# A nanobody against a Streptomyces carrier domain-containing protein

Target sequence: MEETWDPEFEETLRAFLPDMNPEDVLSPDTDLVLAGLNSIGTVELLLALENRYEVAVPDEFLESSMFGTPASLWKVFSGLRSSD

Starting nanobody: QVQLQESGGGLVQAGGSLRLSCAASGTFFRINLMGWYRQAPGKERELVASILSSTLTAYADSVKGRFTISRDNAKNTVYLQMNSLKPEDTAVYYCAVRVTDEESGRRRYEYWGQGTQVTVSS

Co-folded model of the target and the binder:
Amino acid sequence: MEETWDPEFEETLRAFLPDMNPEDVLSPDTDLVLAGLNSIGTVELLLALENRYEVAVPDEFLESSMFGTPASLWKVFSGLRSSD
Amino acid sequence: QVQLQESGGGLVQAGGSLRLSCAASGTFFRINLMGWYRQAPGKERELVASILSSTLTAYADSVKGRFTISRDNAKNTVYLQMNSLKPEDTAVYYCAVRVTDEESGRRRYEYWGQGTQVTVSS
């Protein structure tokens, strides 16, 4: 029921989704590629989120599937935040 | 401390090729990201290509299909193969790496090369 990412995650993510209208709902299963995330945007999004949460994403998580939806992306960062 | 040594730049005619290298050395925990940026006179530095992991690479649209980034993990070296070069590719190319202290896991450190000039004549 509660799968809510914090507001700063959504704000950061939306900056890299140029094909998404402001009124569209960002749902856990939104297709980020269809929303406009391209390969350079993937790098910039990763860097922005790592800076925001002061973490480094381990290489084993850096797969294309990580960047498929908000849920897959948030799962990685929420897990890294709660450890240490 | 990470030290970056770039090589491979120079002057080439349009349609030609160059291969840039960037070797990282020094005391570091793990290199998370290696990439190439470029800066043309009067313009902001832009990301050209990066290698996020062994299976995930990214390219700027302007170079996609012409440039290939690759990594030699044994040497901590990243390469940028630049084919079908255009005068618009003229810029200083900078290698950048991000490294992590595995024990803390909190902070990333960013290191930049000094840059190598690539000049594409028509």

The site combined a helical stretch of the target, from S39 to N51, with the mostly looped segment that follows it. In the starting design, the nanobody's CDR2 lay against target S39, I40, V43, L62 and F67, while CDR1 and CDR3 met target L47, and CDR3 also reached E50, N51 and A56. Numbering is sequential along each chain rather than by an antibody scheme, and all mutations were in the binder.

All structures and effects on binding here were computed, not measured in a laboratory.

## CDR2 and CDR3 across the site

The first candidate, L56→I + Y59→F + R106→Q, had lower predicted affinity than the starting design. Binder L56 had packed against target F67, Y59 had hydrogen-bonded through its backbone to target S39, and R106 had only grazed the target. The candidate could not be placed reliably, so the cause remained unclear.

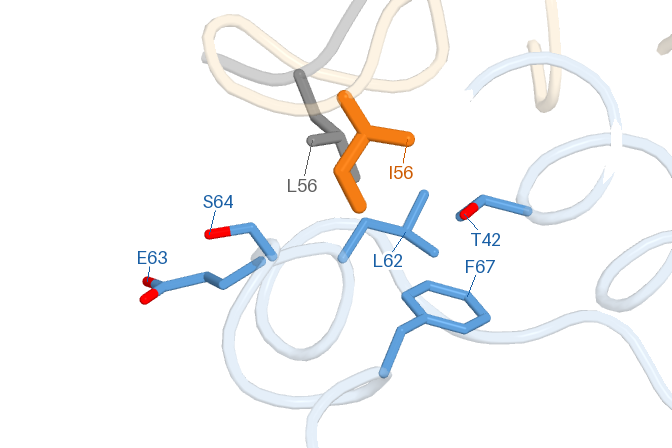
L56→I near target L62 and F67, with the old side chain gray, the new one orange and target residues blue. Each close-up shows one of several predicted models, with close polar atoms joined by dashes; only those that persist from model to model count as bonds in the text.

L52→Y + T57→I + R108→F raised predicted affinity, and this became the best design so far. The binder's leucine 52 had packed only on target V43, whereas tyrosine spanned L46, L47, E50 and L62 and hydrogen-bonded to E50. Binder F108 gave up arginine's salt bridge to target E50 and hydrogen bond to N51, but lay across E50, N51 and E54 to A56. Meanwhile, binder R98 gained a salt bridge to target E50, and binder S53 switched its hydrogen bond from target L62 to D59. Position 57 stayed peripheral. Broader aromatic packing plausibly helped, though no single mutation could be credited.

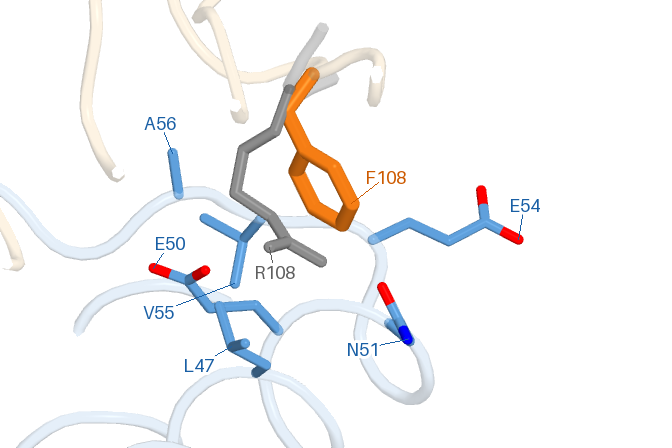
R108→F beside target E50, N51, V55 and A56.

With T100→I, predicted affinity was higher again, and the mutation was kept. Threonine had only brushed target A56, while isoleucine packed against it. A larger, nonpolar side chain probably suited alanine's exposed methyl group.

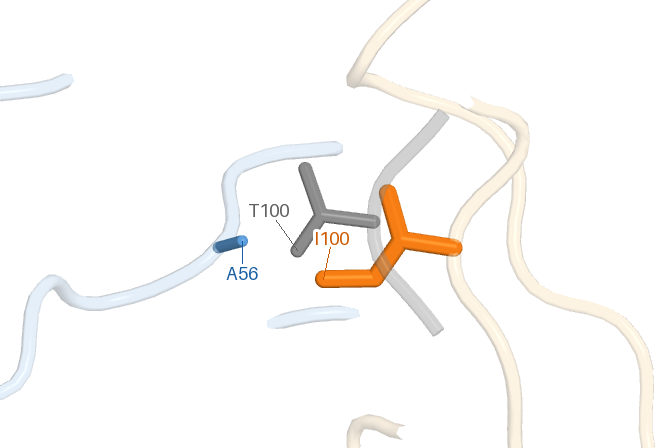
T100→I beside target A56.

## CDR1 and the neighboring loops

N32→S + S54→Y + L56→Q gave lower predicted affinity than the best design so far. Binder position 54 lost its hydrogen bond to target D59, and position 56 traded packing on target V43 for a faint touch on L62. Serine 32 lacked even asparagine's light contacts. Any of these losses could have contributed.

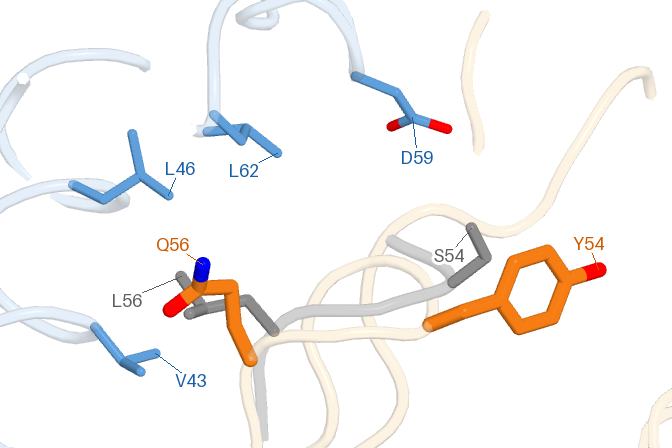
L56→Q and S54→Y near target V43, D59 and L62.

Predicted affinity was much lower for Y52→L + I100→T + F108→R. These reversions removed the side chains that had packed along the target's helix and against A56, and no dependable binding arrangement emerged. Only T57→I remained from the earlier changes, so it seemed insufficient to explain the gains.

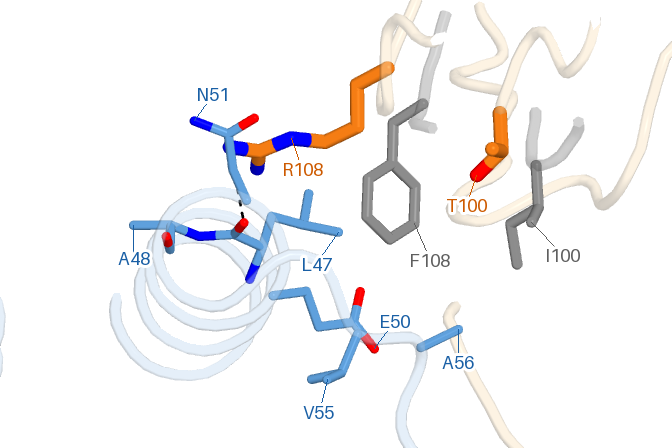
F108→R and I100→T near target E50, V55 and A56.

R98→L on its own lowered predicted affinity sharply. The binder's arginine had packed on target L47, hydrogen-bonded to that residue's backbone and to N51, and formed a salt bridge with E50. Leucine could offer packing but none of the polar bonds, which probably explains why the complex became uncertain.

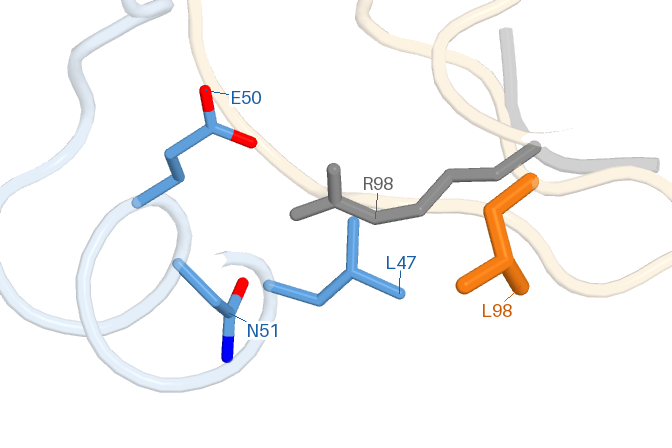
R98→L beside target L47, E50 and N51.

For R30→F, predicted affinity was lower. Arginine had just reached target A56, and phenylalanine found no lasting partner. The binder's framework L47 also lost its packing on target E44, but these small changes did not clearly explain the result.

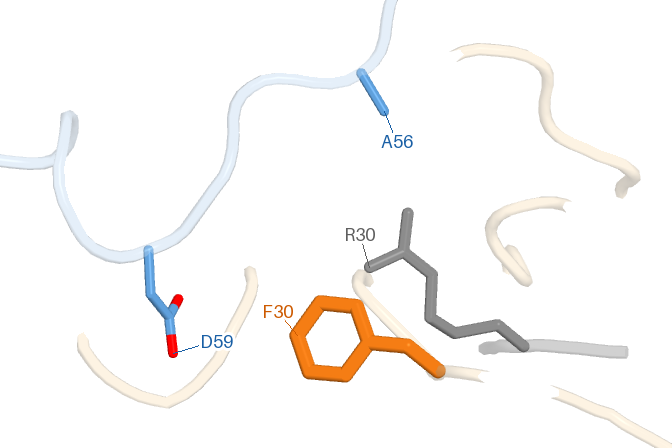
R30→F near target A56 and D59.

L33→I brought a large drop in predicted affinity. Binder L33 had packed against target L47, and the isoleucine variant had no reliable placement. Isoleucine is equally large but branches closer to the backbone, so shape probably mattered here as well as hydrophobicity.

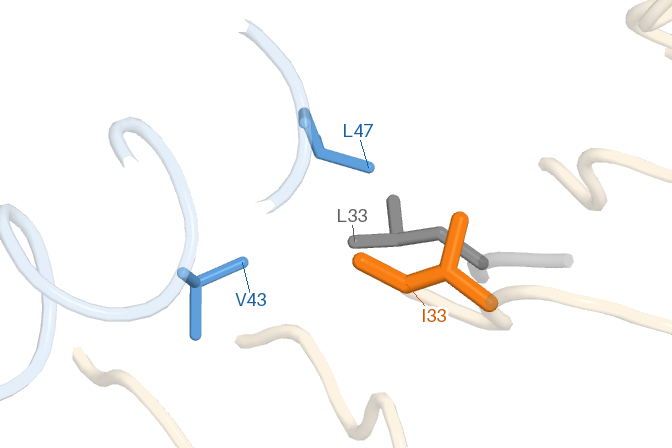
L33→I beside target V43 and L47.

## The target's loop from E54 to D59

F108→K left predicted affinity lower than in the best design so far. The ring had packed over target E50, V55 and A56, whereas lysine made a hydrogen bond to the V55 backbone. This single mutation suggested that broad packing was worth more here than a positive charge, despite the acidic residues nearby.

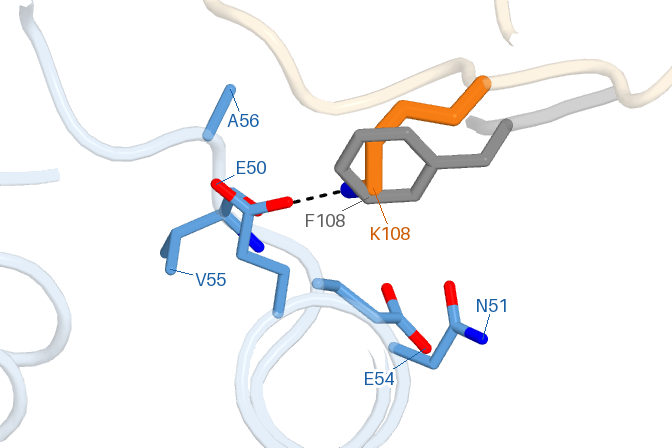
F108→K beside target E50, V55 and A56.

The candidate with S53→P had far lower predicted affinity. Serine had hydrogen-bonded to target D59, while proline, which has no donor, merely packed against it. Binder S54 lost its bond to D59 too, and binder Y52 came off target L47. Proline's rigid backbone may have disturbed CDR2 more widely.

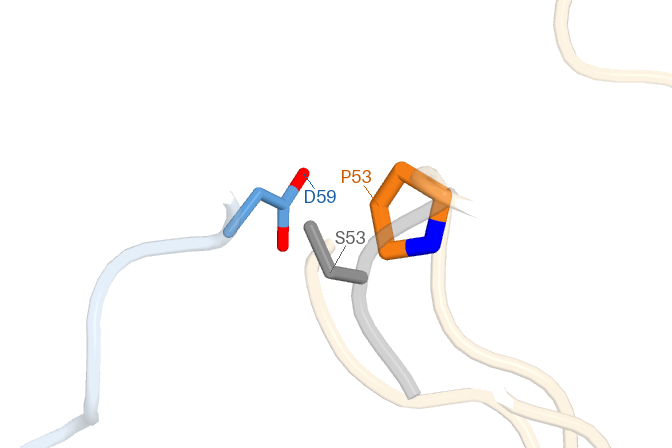
S53→P beside target D59, with the old binder laid onto the new pose.

Under R98→Y + I100→V + F108→Y, predicted affinity fell steeply. The original residues had bonded to target E50 and N51 and covered A56, but no trustworthy complex was obtained with their replacements. Losing R98 was a likely cause, given the leucine result, which left the two milder substitutions unjudged.

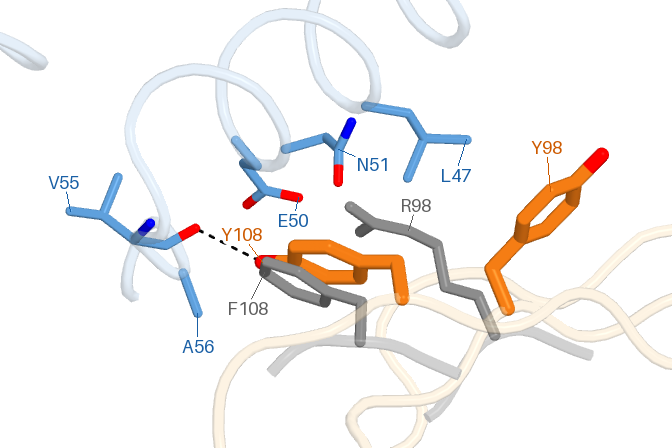
F108→Y and R98→Y near target L47, E50, N51 and A56.

Y59→Q + I100→F + E110→W had higher predicted affinity and became the best design so far. Binder W110 packed on target L47, where glutamate had made no stable contact, and F100 maintained the packing on target A56. Binder Q59 lost the backbone hydrogen bond to target S39, while binder N32 gained a bond to target E50. Extra cover for the hydrophobic target L47 was a plausible benefit, although the mutations were not tested separately.

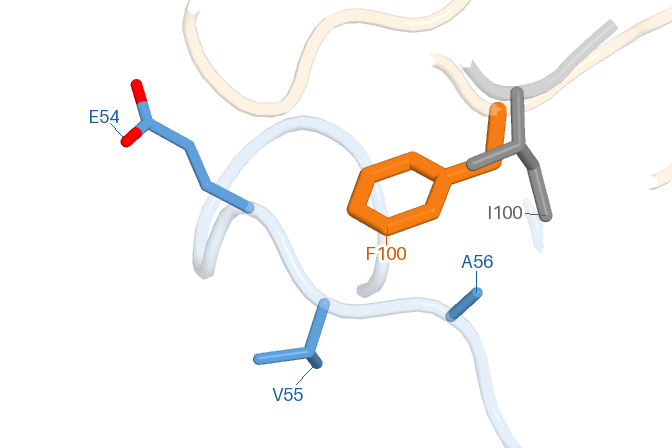
I100→F beside target E54, V55 and A56.

Predicted affinity was essentially unchanged by R30→K + T55→V + R106→G, and the mutations were not kept. Binder V55 packed on target L62, which threonine had only skimmed. However, glycine 106 gave up the salt bridge to target D84, and lysine 30 lost arginine's light contacts. These effects may have been small or may have cancelled out.

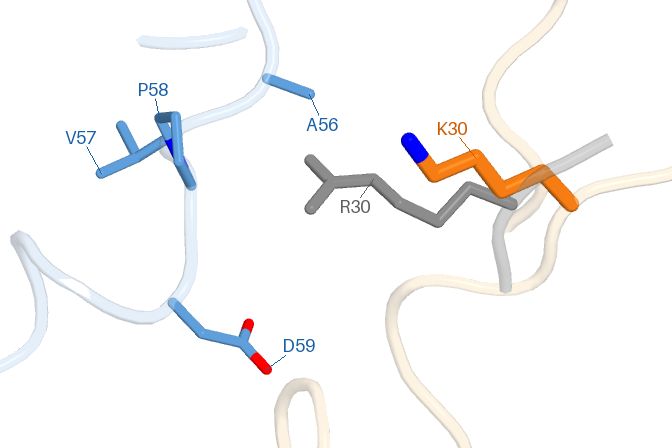
R30→K near target A56, V57, P58 and D59.

## Around target L47 and E50

Y52→L + F100→S + W110→E resulted in much lower predicted affinity. Together they removed aromatic rings that had covered target L46, L47, L62 and A56, along with tyrosine's hydrogen bond to E50. The candidate could not be positioned with confidence, and the individual costs could not be separated.

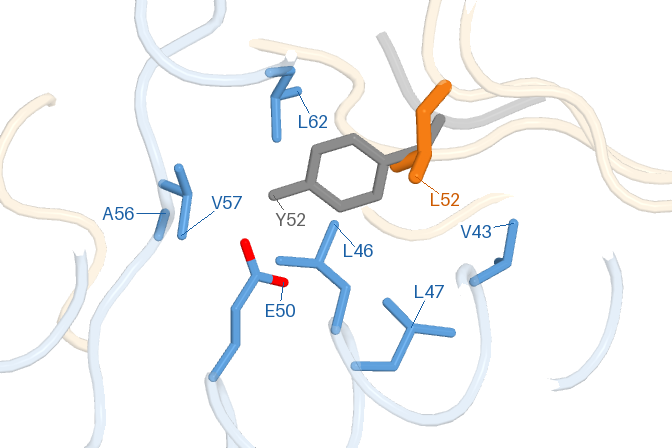
Y52→L near target L46, L47, E50 and L62.

After R98→K, predicted affinity was far lower. Lysine kept the positive charge and still packed on target L47, but made none of arginine's bonds to E50, N51 or the L47 backbone. Binder L33 and F108 also lost packing. The position apparently needed arginine's flat guanidinium group, which can donate hydrogen bonds in several directions at once.

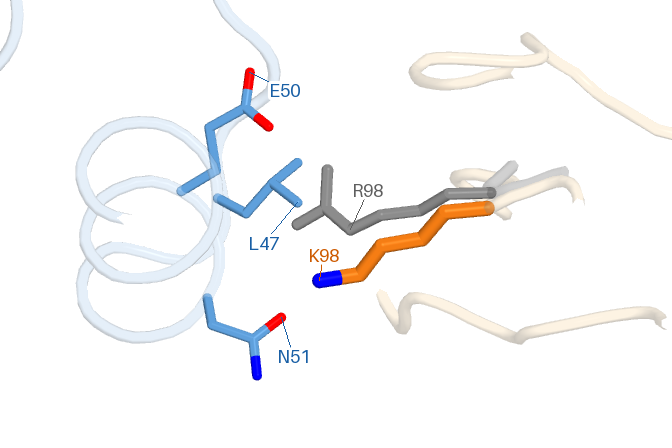
R98→K beside target L47, E50 and N51.

A large fall in predicted affinity followed S53→N + R106→Y + F108→R. Binder N53 still bonded to target D59, and Y106 exchanged the D84 salt bridge for packing on target E54. Binder R108 bonded to the backbone of target E50 and V55 but no longer packed on V55 or A56. Binder L33 and R98 also lost contacts with target L47, so the new hydrogen bonds seemed not to make up for a loosened center.

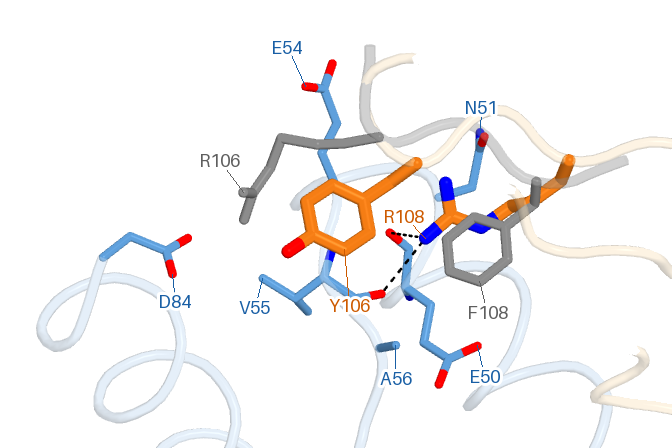
F108→R and R106→Y near target E50, E54, V55 and D84.

Y52→L + Q59→Y + F108→R had markedly lower predicted affinity. Binder L52 retained only target L62 from tyrosine's partners, and R108 again replaced loop packing with backbone hydrogen bonds. Binder Y59 restored its bond to target S39, which apparently did not offset the loss of both rings.

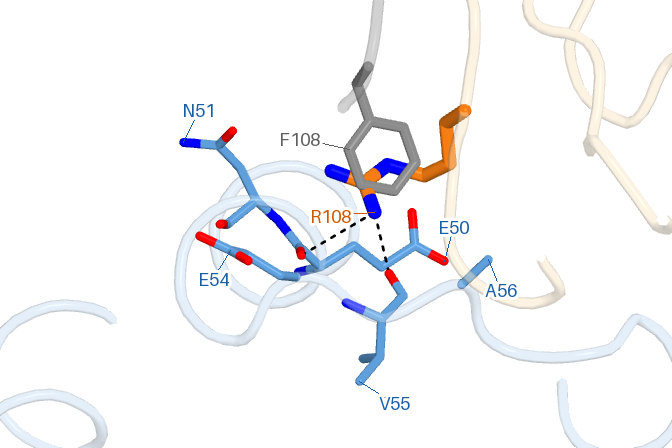
F108→R beside target E50, V55 and A56.

With Y52→L + G105→P + W110→E, predicted affinity was much lower. Binder L52 packed on target V43 and L46 but missed L47 and E50, and E110 also left target L47 without tryptophan's cover. Position 105 made no lasting contact before or after. Reduced packing around target L47 was a likely cause, though proline could also have altered CDR3.

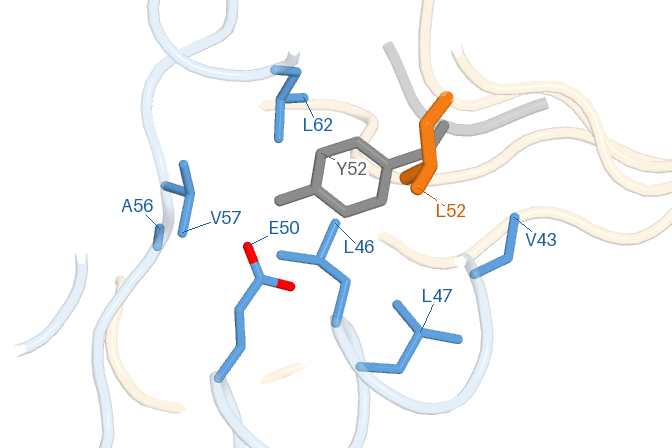
Y52→L near target V43, L46, L47 and E50.

## The final complex

The best design overall carried L52→Y + T57→I + Y59→Q + T100→F + R108→F + E110→W. Its predicted affinity was far higher than that of the starting nanobody, and its interface was modelled with moderate confidence.

Final nanobody: QVQLQESGGGLVQAGGSLRLSCAASGTFFRINLMGWYRQAPGKERELVASIYSSTLIAQADSVKGRFTISRDNAKNTVYLQMNSLKPEDTAVYYCAVRVFDEESGRRFYWYWGQGTQVTVSS

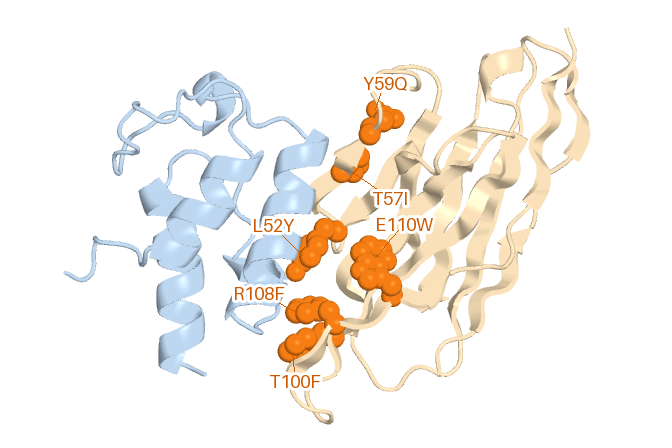
The whole final complex, with the target pale blue, the binder pale orange and side chains that differ from the start as orange spheres.

## What this target wants from a binder

The predictions favored hydrophobic cover around target L47, together with well-placed polar bonds to E50 and N51. Binder R98 supplied both, and even lysine could not replace it. Binder L33 was similarly specific in shape. Tyrosine at 52 and tryptophan at 110 completed this patch, although both were only ever changed alongside other positions.

Over target V55 and A56, the predictions favored nonpolar bulk: phenylalanine at binder 108, and isoleucine or phenylalanine at 100. At target D59, they favored a hydrogen-bond donor such as binder S53.

The changes to avoid, by these predictions, were replacing binder R98, putting isoleucine at 33, proline at 53 or phenylalanine at 30, and trading the ring at 108 for a positive charge. Every candidate that returned position 52 to leucine also had much lower predicted affinity.